Reading the surface of glycine cleavage protein H with a minibinder

A phenylalanine on a beta strand is the lone aromatic residue in a patch of aliphatic, polar and acidic side chains on glycine cleavage system protein H from a Poribacteria bacterium. That patch is our target site, and a 63-residue minibinder meets it with two helices. All structures here are computed, and every effect on binding is a prediction, not something measured.

The target sequence: MQLLSGIKYTKTHEWIIVTDEINWIATMGIAERVQLIHGDIVFIEMAVIGDEFEAEEIIGQINVVSGETIPIHIPVTGEVIEINELIEENVDVINQSPEGDGWVLKIAFESSVEFESLMDQDDYDMYEEDSDLDPEYLDDDEYDE

The starting binder: SKREKLRRLIKAFRSMVNYFLNELLKLVESGEATEETVSEVLDNLEVFSDFVIQRFKEIAAEP

Predicted starting complex, target first:
Amino acid sequence: MQLLSGIKYTKTHEWIIVTDEINWIATMGIAERVQLIHGDIVFIEMAVIGDEFEAEEIIGQINVVSGETIPIHIPVTGEVIEINELIEENVDVINQSPEGDGWVLKIAFESSVEFESLMDQDDYDMYEEDSDLDPEYLDDDEYDE
Amino acid sequence: SKREKLRRLIKAFRSMVNYFLNELLKLVESGEATEETVSEVLDNLEVFSDFVIQRFKEIAAEP
């Protein structure tokens, strides 16, 4: 059974999947939930090839049609080795296929432990349900279950 | 580099403008192009274009 299999998600709504287990290359993007809450992504700025980051560092940002700017975080420690040229030519590819052709970066990553610690689909679905019960992201004083 | 930053910003701006032009085209093709629907798309295009233009100015001012 492969330890590095399956899509993973972050609490900041990035997805990541290992696409080359031999060379430790992962593909990442922006989870569909971002568009479901905020509407279409209309602009993206992101890291350049060769940049190295530690897990959870901000590597870029997106602008959504609602007017919000949302930072993009790297899910795992690594080096950016590829940028999706399709989204550079047409940002709407992200909106049409956020967890497929709308991938954003490829990362040469270093830690299977970091990857395995991320949420799988079931964990993320549960996390999403709990986040939906929070009425807003504006105030942490609100009590909910 | 400044050159690479500008190159990527040009592409991102073109992509964003194209997104809004395609939204207008969808309205025309669906028969839903009204003063209100067209104005909303154009207002959004203007807001985001102003944002990107400011980014151009910031990068151009870098040493």

The phenylalanine is the target's Phe43, next to Val42. At the start, the binder's first helix runs past this pair and reaches the target's Asp40, Glu88 and Glu89, while its second helix meets Glu45, Asn63 and Val65. Each mutant is built on the best binder so far, called the template, and every change is made in the binder.

What happens when Arg8 to His and Ala12 to Gly are made together in the first helix? The pair is predicted to improve binding. Arg8 forms a salt bridge with the target's Glu88, hydrogen bonds to the backbone of Met46 and Ala47, and lies against Val48 and Ile83. His8 simply hydrogen bonds to Glu88. Gly12 gives up most of alanine's contact with target Phe43, while binder Phe48 gains contact with target Val64. These contacts do not readily explain the gain, and neither change can be credited alone. The mutant becomes the template.

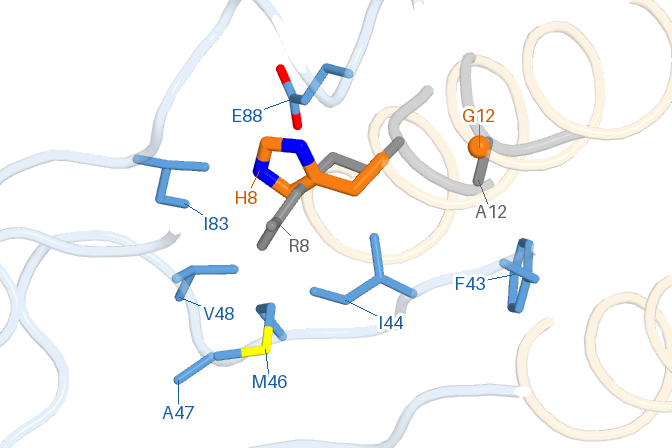
Arg8 to His and Ala12 to Gly, with old side chains in gray, new ones in orange, and target residues including Phe43, Val48 and Glu88 in blue. These views use one predicted model apiece and draw its polar contacts as dashes; the text goes by what most predictions agree on, which may be fewer bonds.

How about Lys11 to Gln in the first helix, with Val52 to Ile in the second? This combination is predicted to impair binding, so the template stays. Gln11 still rests against target Glu88 but has no charge to make lysine's salt bridge, and the bridge from binder Arg14 to target Glu89 also disappears. Ile52 touches target Phe43 as valine does.

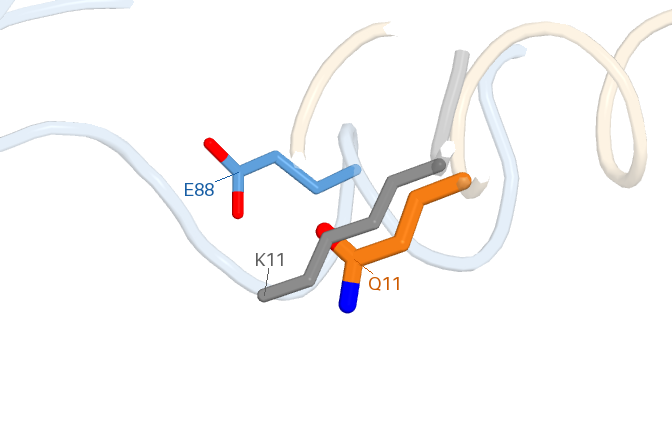
Lys11 to Gln beside the target's Glu88.

What does Val52 to Ile do alone? Predicted binding is about the same, and the change is not kept. Either branched side chain sits against target Phe43. This points to the loss of Lys11 as the likely problem in the previous mutant.

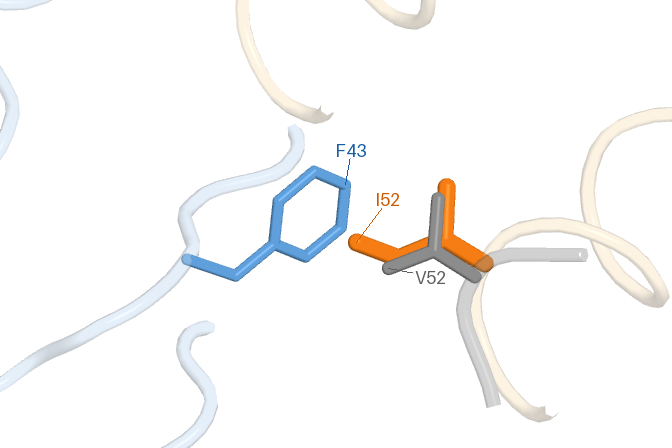
Val52 to Ile beside the target's Phe43.

And Arg55 to Ala, farther along the second helix? It is predicted to impair binding and is dropped. Arginine pairs with target Glu45, whereas alanine makes no lasting contact, which suggests that the salt bridge is useful on this acidic surface.

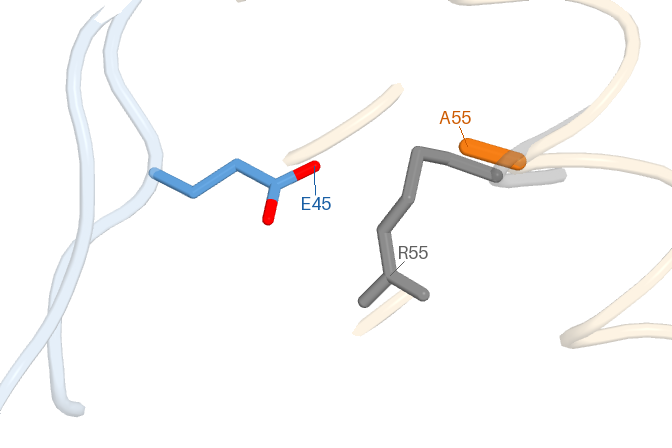
Arg55 to Ala with the target's Glu45.

Does Phe13 to Tyr in the first helix make a difference? The prediction is essentially unchanged, so Phe13 stays. Both rings only graze target Phe43, and the added hydroxyl finds no partner on the target.

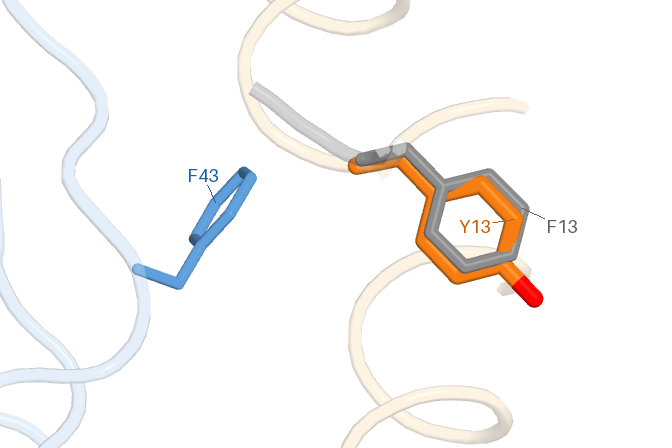
Phe13 to Tyr near the target's Phe43.

What about Tyr19 to Ile, also in the first helix? This mutant is predicted to impair binding severely and is set aside. Tyrosine hydrogen bonds to the target's Asp40 and lies against Asp40, Val42 and Asp92. With isoleucine, the binder cannot be placed reliably, so there are no new contacts to read. A shorter, purely hydrophobic side chain plausibly lacks both the reach and the hydrogen bond donor that suit this spot.

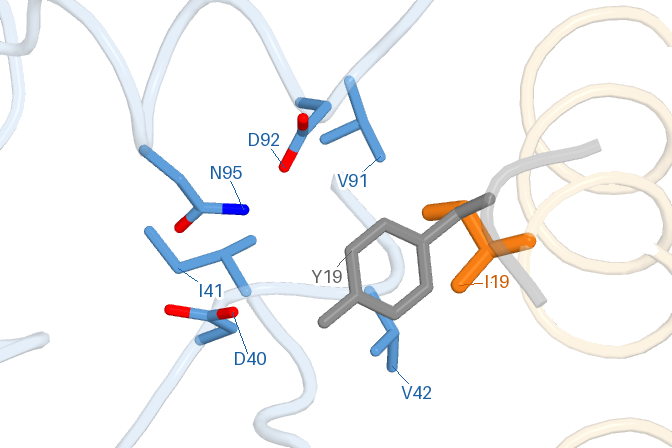
Tyr19 to Ile among the target's Asp40, Val42 and Asp92.

How does Met16 to Glu fare, one helical turn earlier? It is predicted to impair binding greatly, and methionine stays. Both side chains contact the target's Val42 and Phe43, so the likely cost is chemical: a carboxylate must shed water to sit against hydrophobic groups that offer nothing in return.

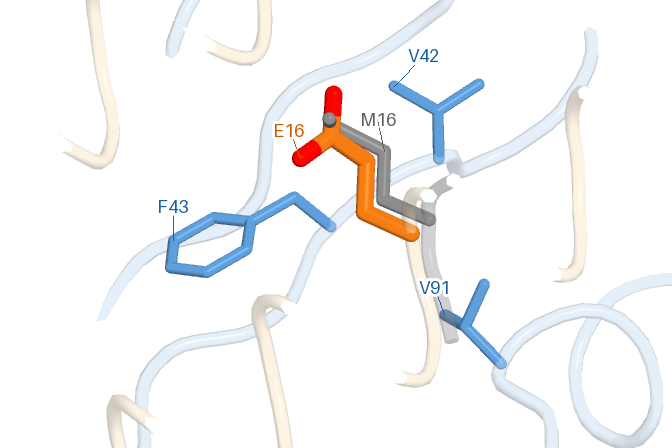
Met16 to Glu with the target's Val42, Phe43 and Val91.

What follows from Asn44 to Asp in the second helix? Binding is predicted to hold steady, and the template is retained. Either residue just brushes target Val65, so the new charge probably remains comfortably in water.

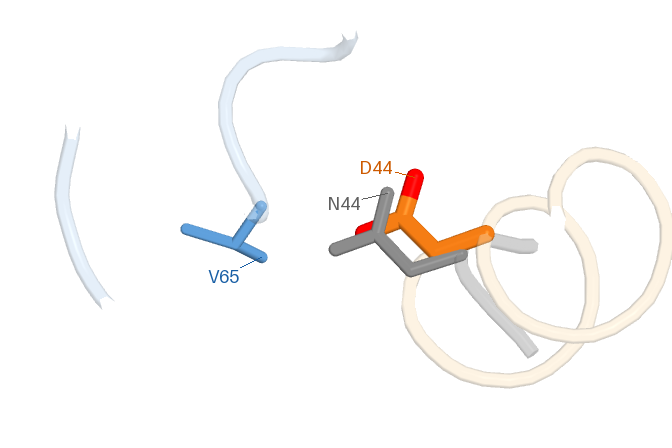
Asn44 to Asp near the target's Val65.

What does Tyr19 to Arg do? The change is predicted to impair binding and is not adopted. Arginine keeps contact with the target's Asp40, Val42 and Asp92, and even forms salt bridges with the aspartates. Charge pairing apparently cannot replace a rigid aromatic ring tipped with a hydroxyl.

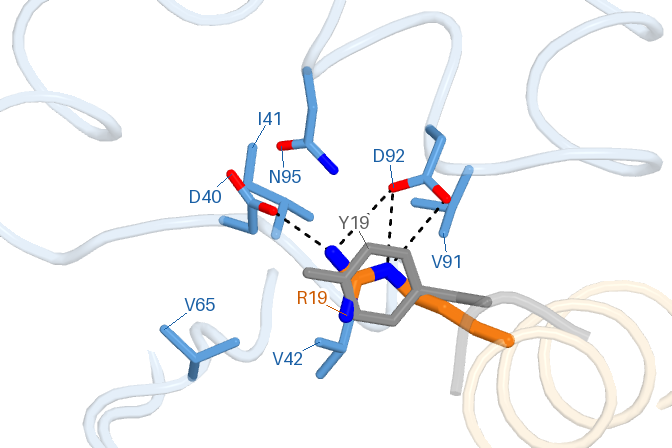
Tyr19 to Arg with the target's Asp40, Val42 and Asp92.

Next door, what comes of Phe20 to Asn? It is predicted to impair binding sharply, so Phe20 remains. The ring rests on target Val42, while the small polar amide has no stable contact. Hydrophobic cover for that valine seems important.

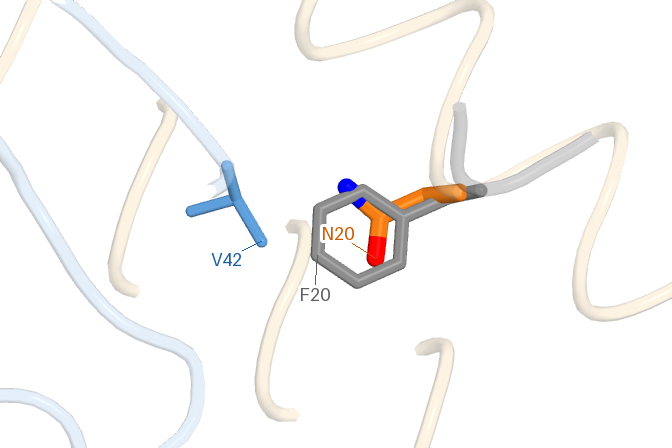
Phe20 to Asn beside the target's Val42.

And Tyr19 to Glu? This is predicted to impair binding heavily and is discarded. No dependable bound arrangement emerges to compare with tyrosine's contacts. Repulsion from the target's Asp40 and Asp92 is a reasonable guess, on top of the missing ring that all the replacements here have in common.

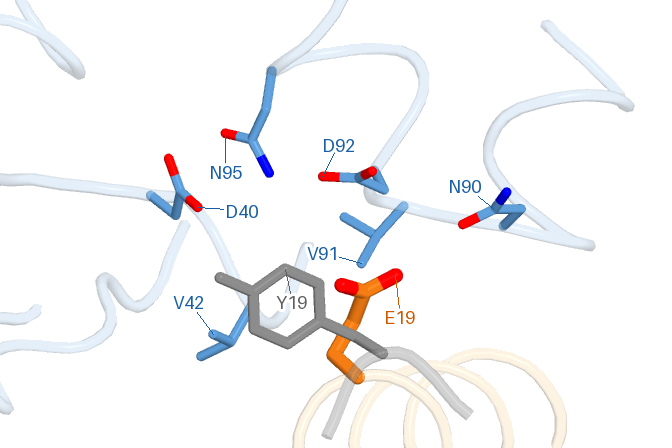
Tyr19 to Glu near the target's Asp40, Val42 and Asp92.

What is the effect of Phe56 to Ile, late in the second helix? It is predicted to improve binding, and the mutant becomes the template. Neither residue makes sustained contact with the target, although binder Leu9 now reaches target Glu45. The helices may settle together differently, but direct contacts do not explain the result.

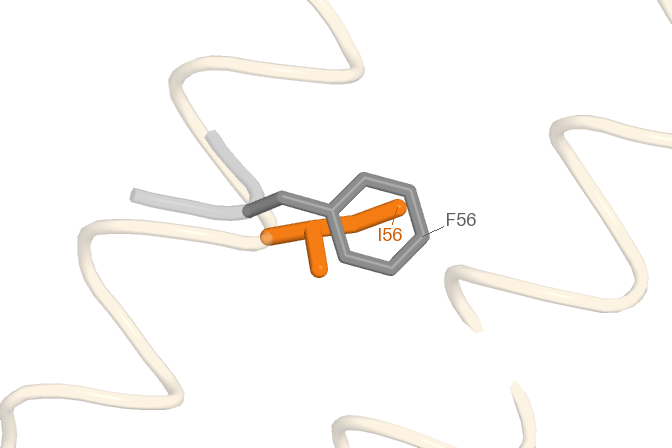
Phe56 to Ile, with no target residue close enough to be drawn.

How do Lys5 to Arg and Phe20 to Met behave together in the first helix? They are predicted to impair binding strongly, and neither is kept. Position 5 only skims target Val48 in either form. Met20 loses the ring's contact with target Val42, and binder Met16 and Phe48 lose contact with target Phe43 and Asn63, respectively. Position 20 is the likelier cause, given the earlier asparagine, though this mutant does not isolate it.

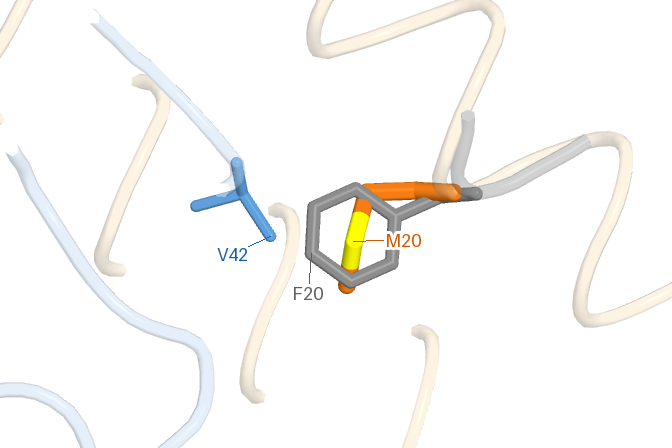
Phe20 to Met beside the target's Val42.

What about Ser15 to Leu, in the middle of that helix? Leucine is predicted to impair binding by a wide margin, so serine stays. Ser15 hydrogen bonds to the backbone of target Val91, and the mutant yields no trustworthy placement on the target. Leucine's side chain cannot make that bond and is probably too bulky for so close an approach.

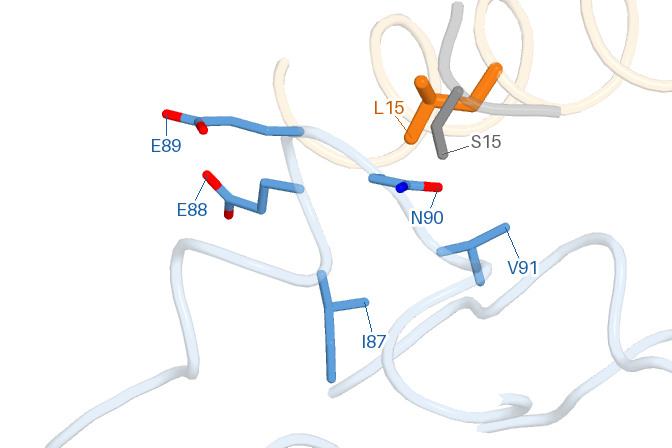
Ser15 to Leu beside the target's stretch from Ile87 to Val91.

Does Val52 to Ala matter? It leaves predicted binding much as it is, and valine is retained. Alanine still touches target Phe43. With alanine, valine and isoleucine performing alike, this position appears tolerant of modest differences in aliphatic size.

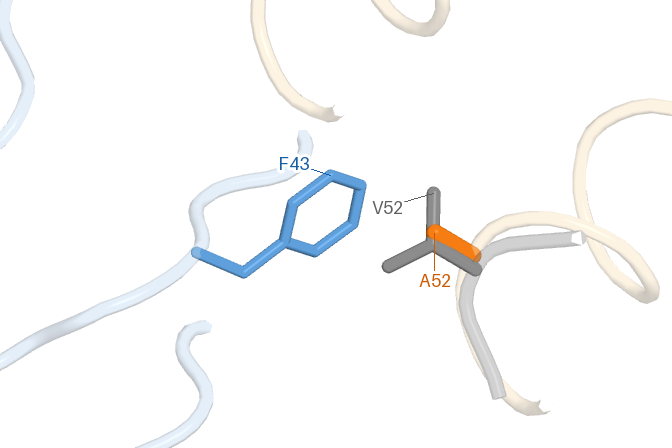
Val52 to Ala beside the target's Phe43.

What happens with Lys11 to Ser? The mutant is predicted to impair binding and is passed over. In this template lysine lies along target Glu88, which serine hardly reaches. The salt bridge between binder Arg14 and target Glu89 vanishes, as it does in the glutamine mutant, so a long positive side chain may help hold this stretch against the glutamates.

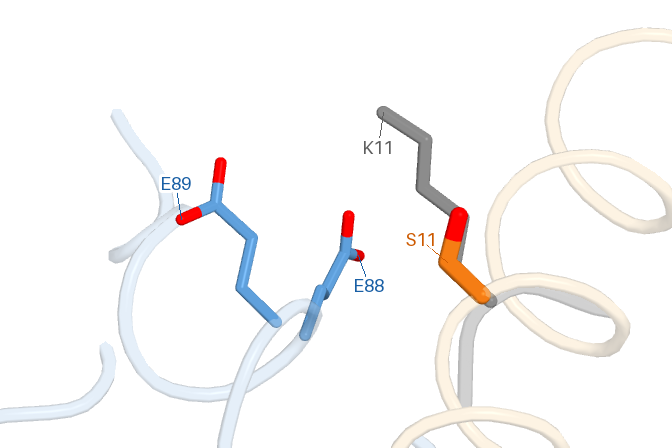
Lys11 to Ser with the target's Glu88 and Glu89.

How about Leu9 to Asn in the first helix, with Phe48 to Tyr in the second? Together they are predicted to impair binding, leaving the template in place. Asn9 keeps leucine's contact with target Glu45 but loses Phe43. Tyr48 still lies against the target's Val42, Asn63 and Val65, and adds hydrogen bonds to the backbone of Val64 and Gly67. Lost hydrophobic contact at position 9 may outweigh those bonds, but the effects cannot be separated.

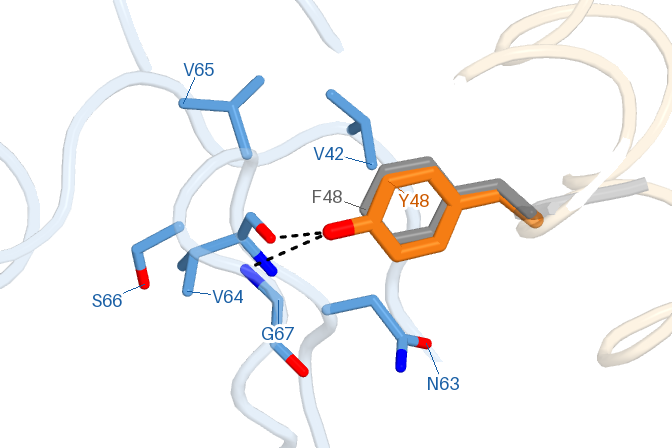
Phe48 to Tyr with the target's Val42 and the stretch from Asn63 to Gly67.

What does Phe48 to Asn do? It is predicted to improve binding greatly, and this mutant becomes the template. Phenylalanine leans on the target's Val42, Asn63, Val65 and Gly67. Asparagine instead hydrogen bonds to Asn63 and to the backbone of Val64 and Val65. Binder Tyr19 and Asn44 also settle against target Val65, and binder Phe51 reaches target Gln61. A compact amide, able to donate and accept hydrogen bonds, seems to match this backbone while letting its neighbours come closer.

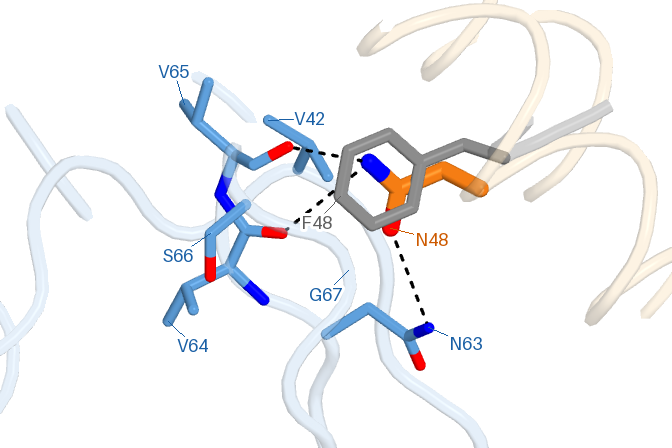
Phe48 to Asn with the target's Val42, Asn63, Val64 and Val65.

And Asn48 to Glu? This change is predicted to impair binding markedly, a large loss, so asparagine stays. Glutamate keeps a hydrogen bond to target Asn63 and touches Val42, but the backbone bonds go, as do the contacts of binder Tyr19 and Asn44 with target Val65. Its greater length, its charge and its lack of a donor probably all count against it.

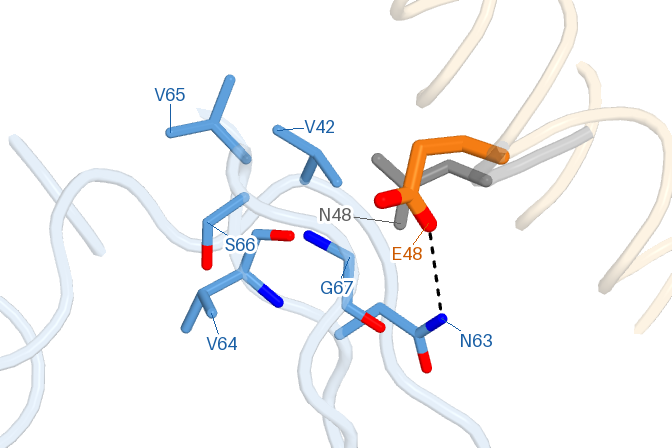
Asn48 to Glu with the target's Val42, Asn63, Val64 and Val65.

The best design overall carries Arg8 to His, Ala12 to Gly, Phe48 to Asn and Phe56 to Ile. It is predicted to bind far better than the starting binder, and its interface is modelled with confidence.

The final sequence: SKREKLRHLIKGFRSMVNYFLNELLKLVESGEATEETVSEVLDNLEVNSDFVIQRIKEIAAEP

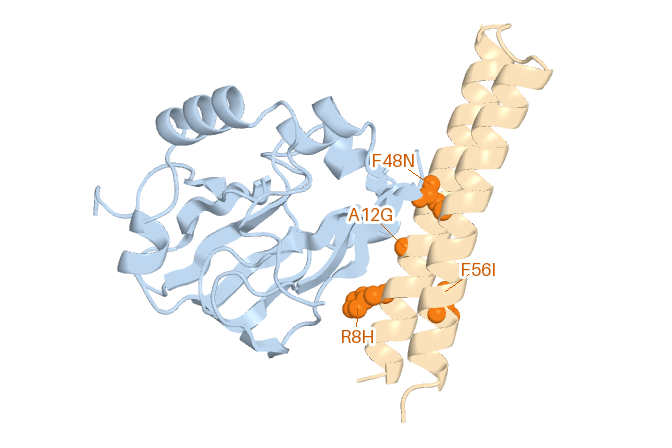
The whole final complex, with the target in pale blue, the binder in pale orange and the side chains that differ from the start as orange spheres.

So what does this target want from a binder? The predictions favor hydrophobic cover for its Val42, supplied by binder Met16, Tyr19 and Phe20, with the tyrosine also hydrogen bonding to target Asp40. They favor small polar side chains where the target's backbone is within reach: binder Ser15 for Val91, and binder Asn48 for Val64 and Val65. Long positive side chains at binder positions 11 and 55 suit the target's Glu88 and Glu45, and binder Arg14, never changed here, pairs with target Glu89. Target Phe43 is met by binder Leu9 and a tolerant aliphatic position 52. His8 with Gly12, and Ile56, are also favored in the binder, for less clear reasons.

The predictions argue against glutamate at binder positions 16, 19 or 48, bulk at 15, removing the rings at 19 or 20, and giving up the positive charge at 11 or 55.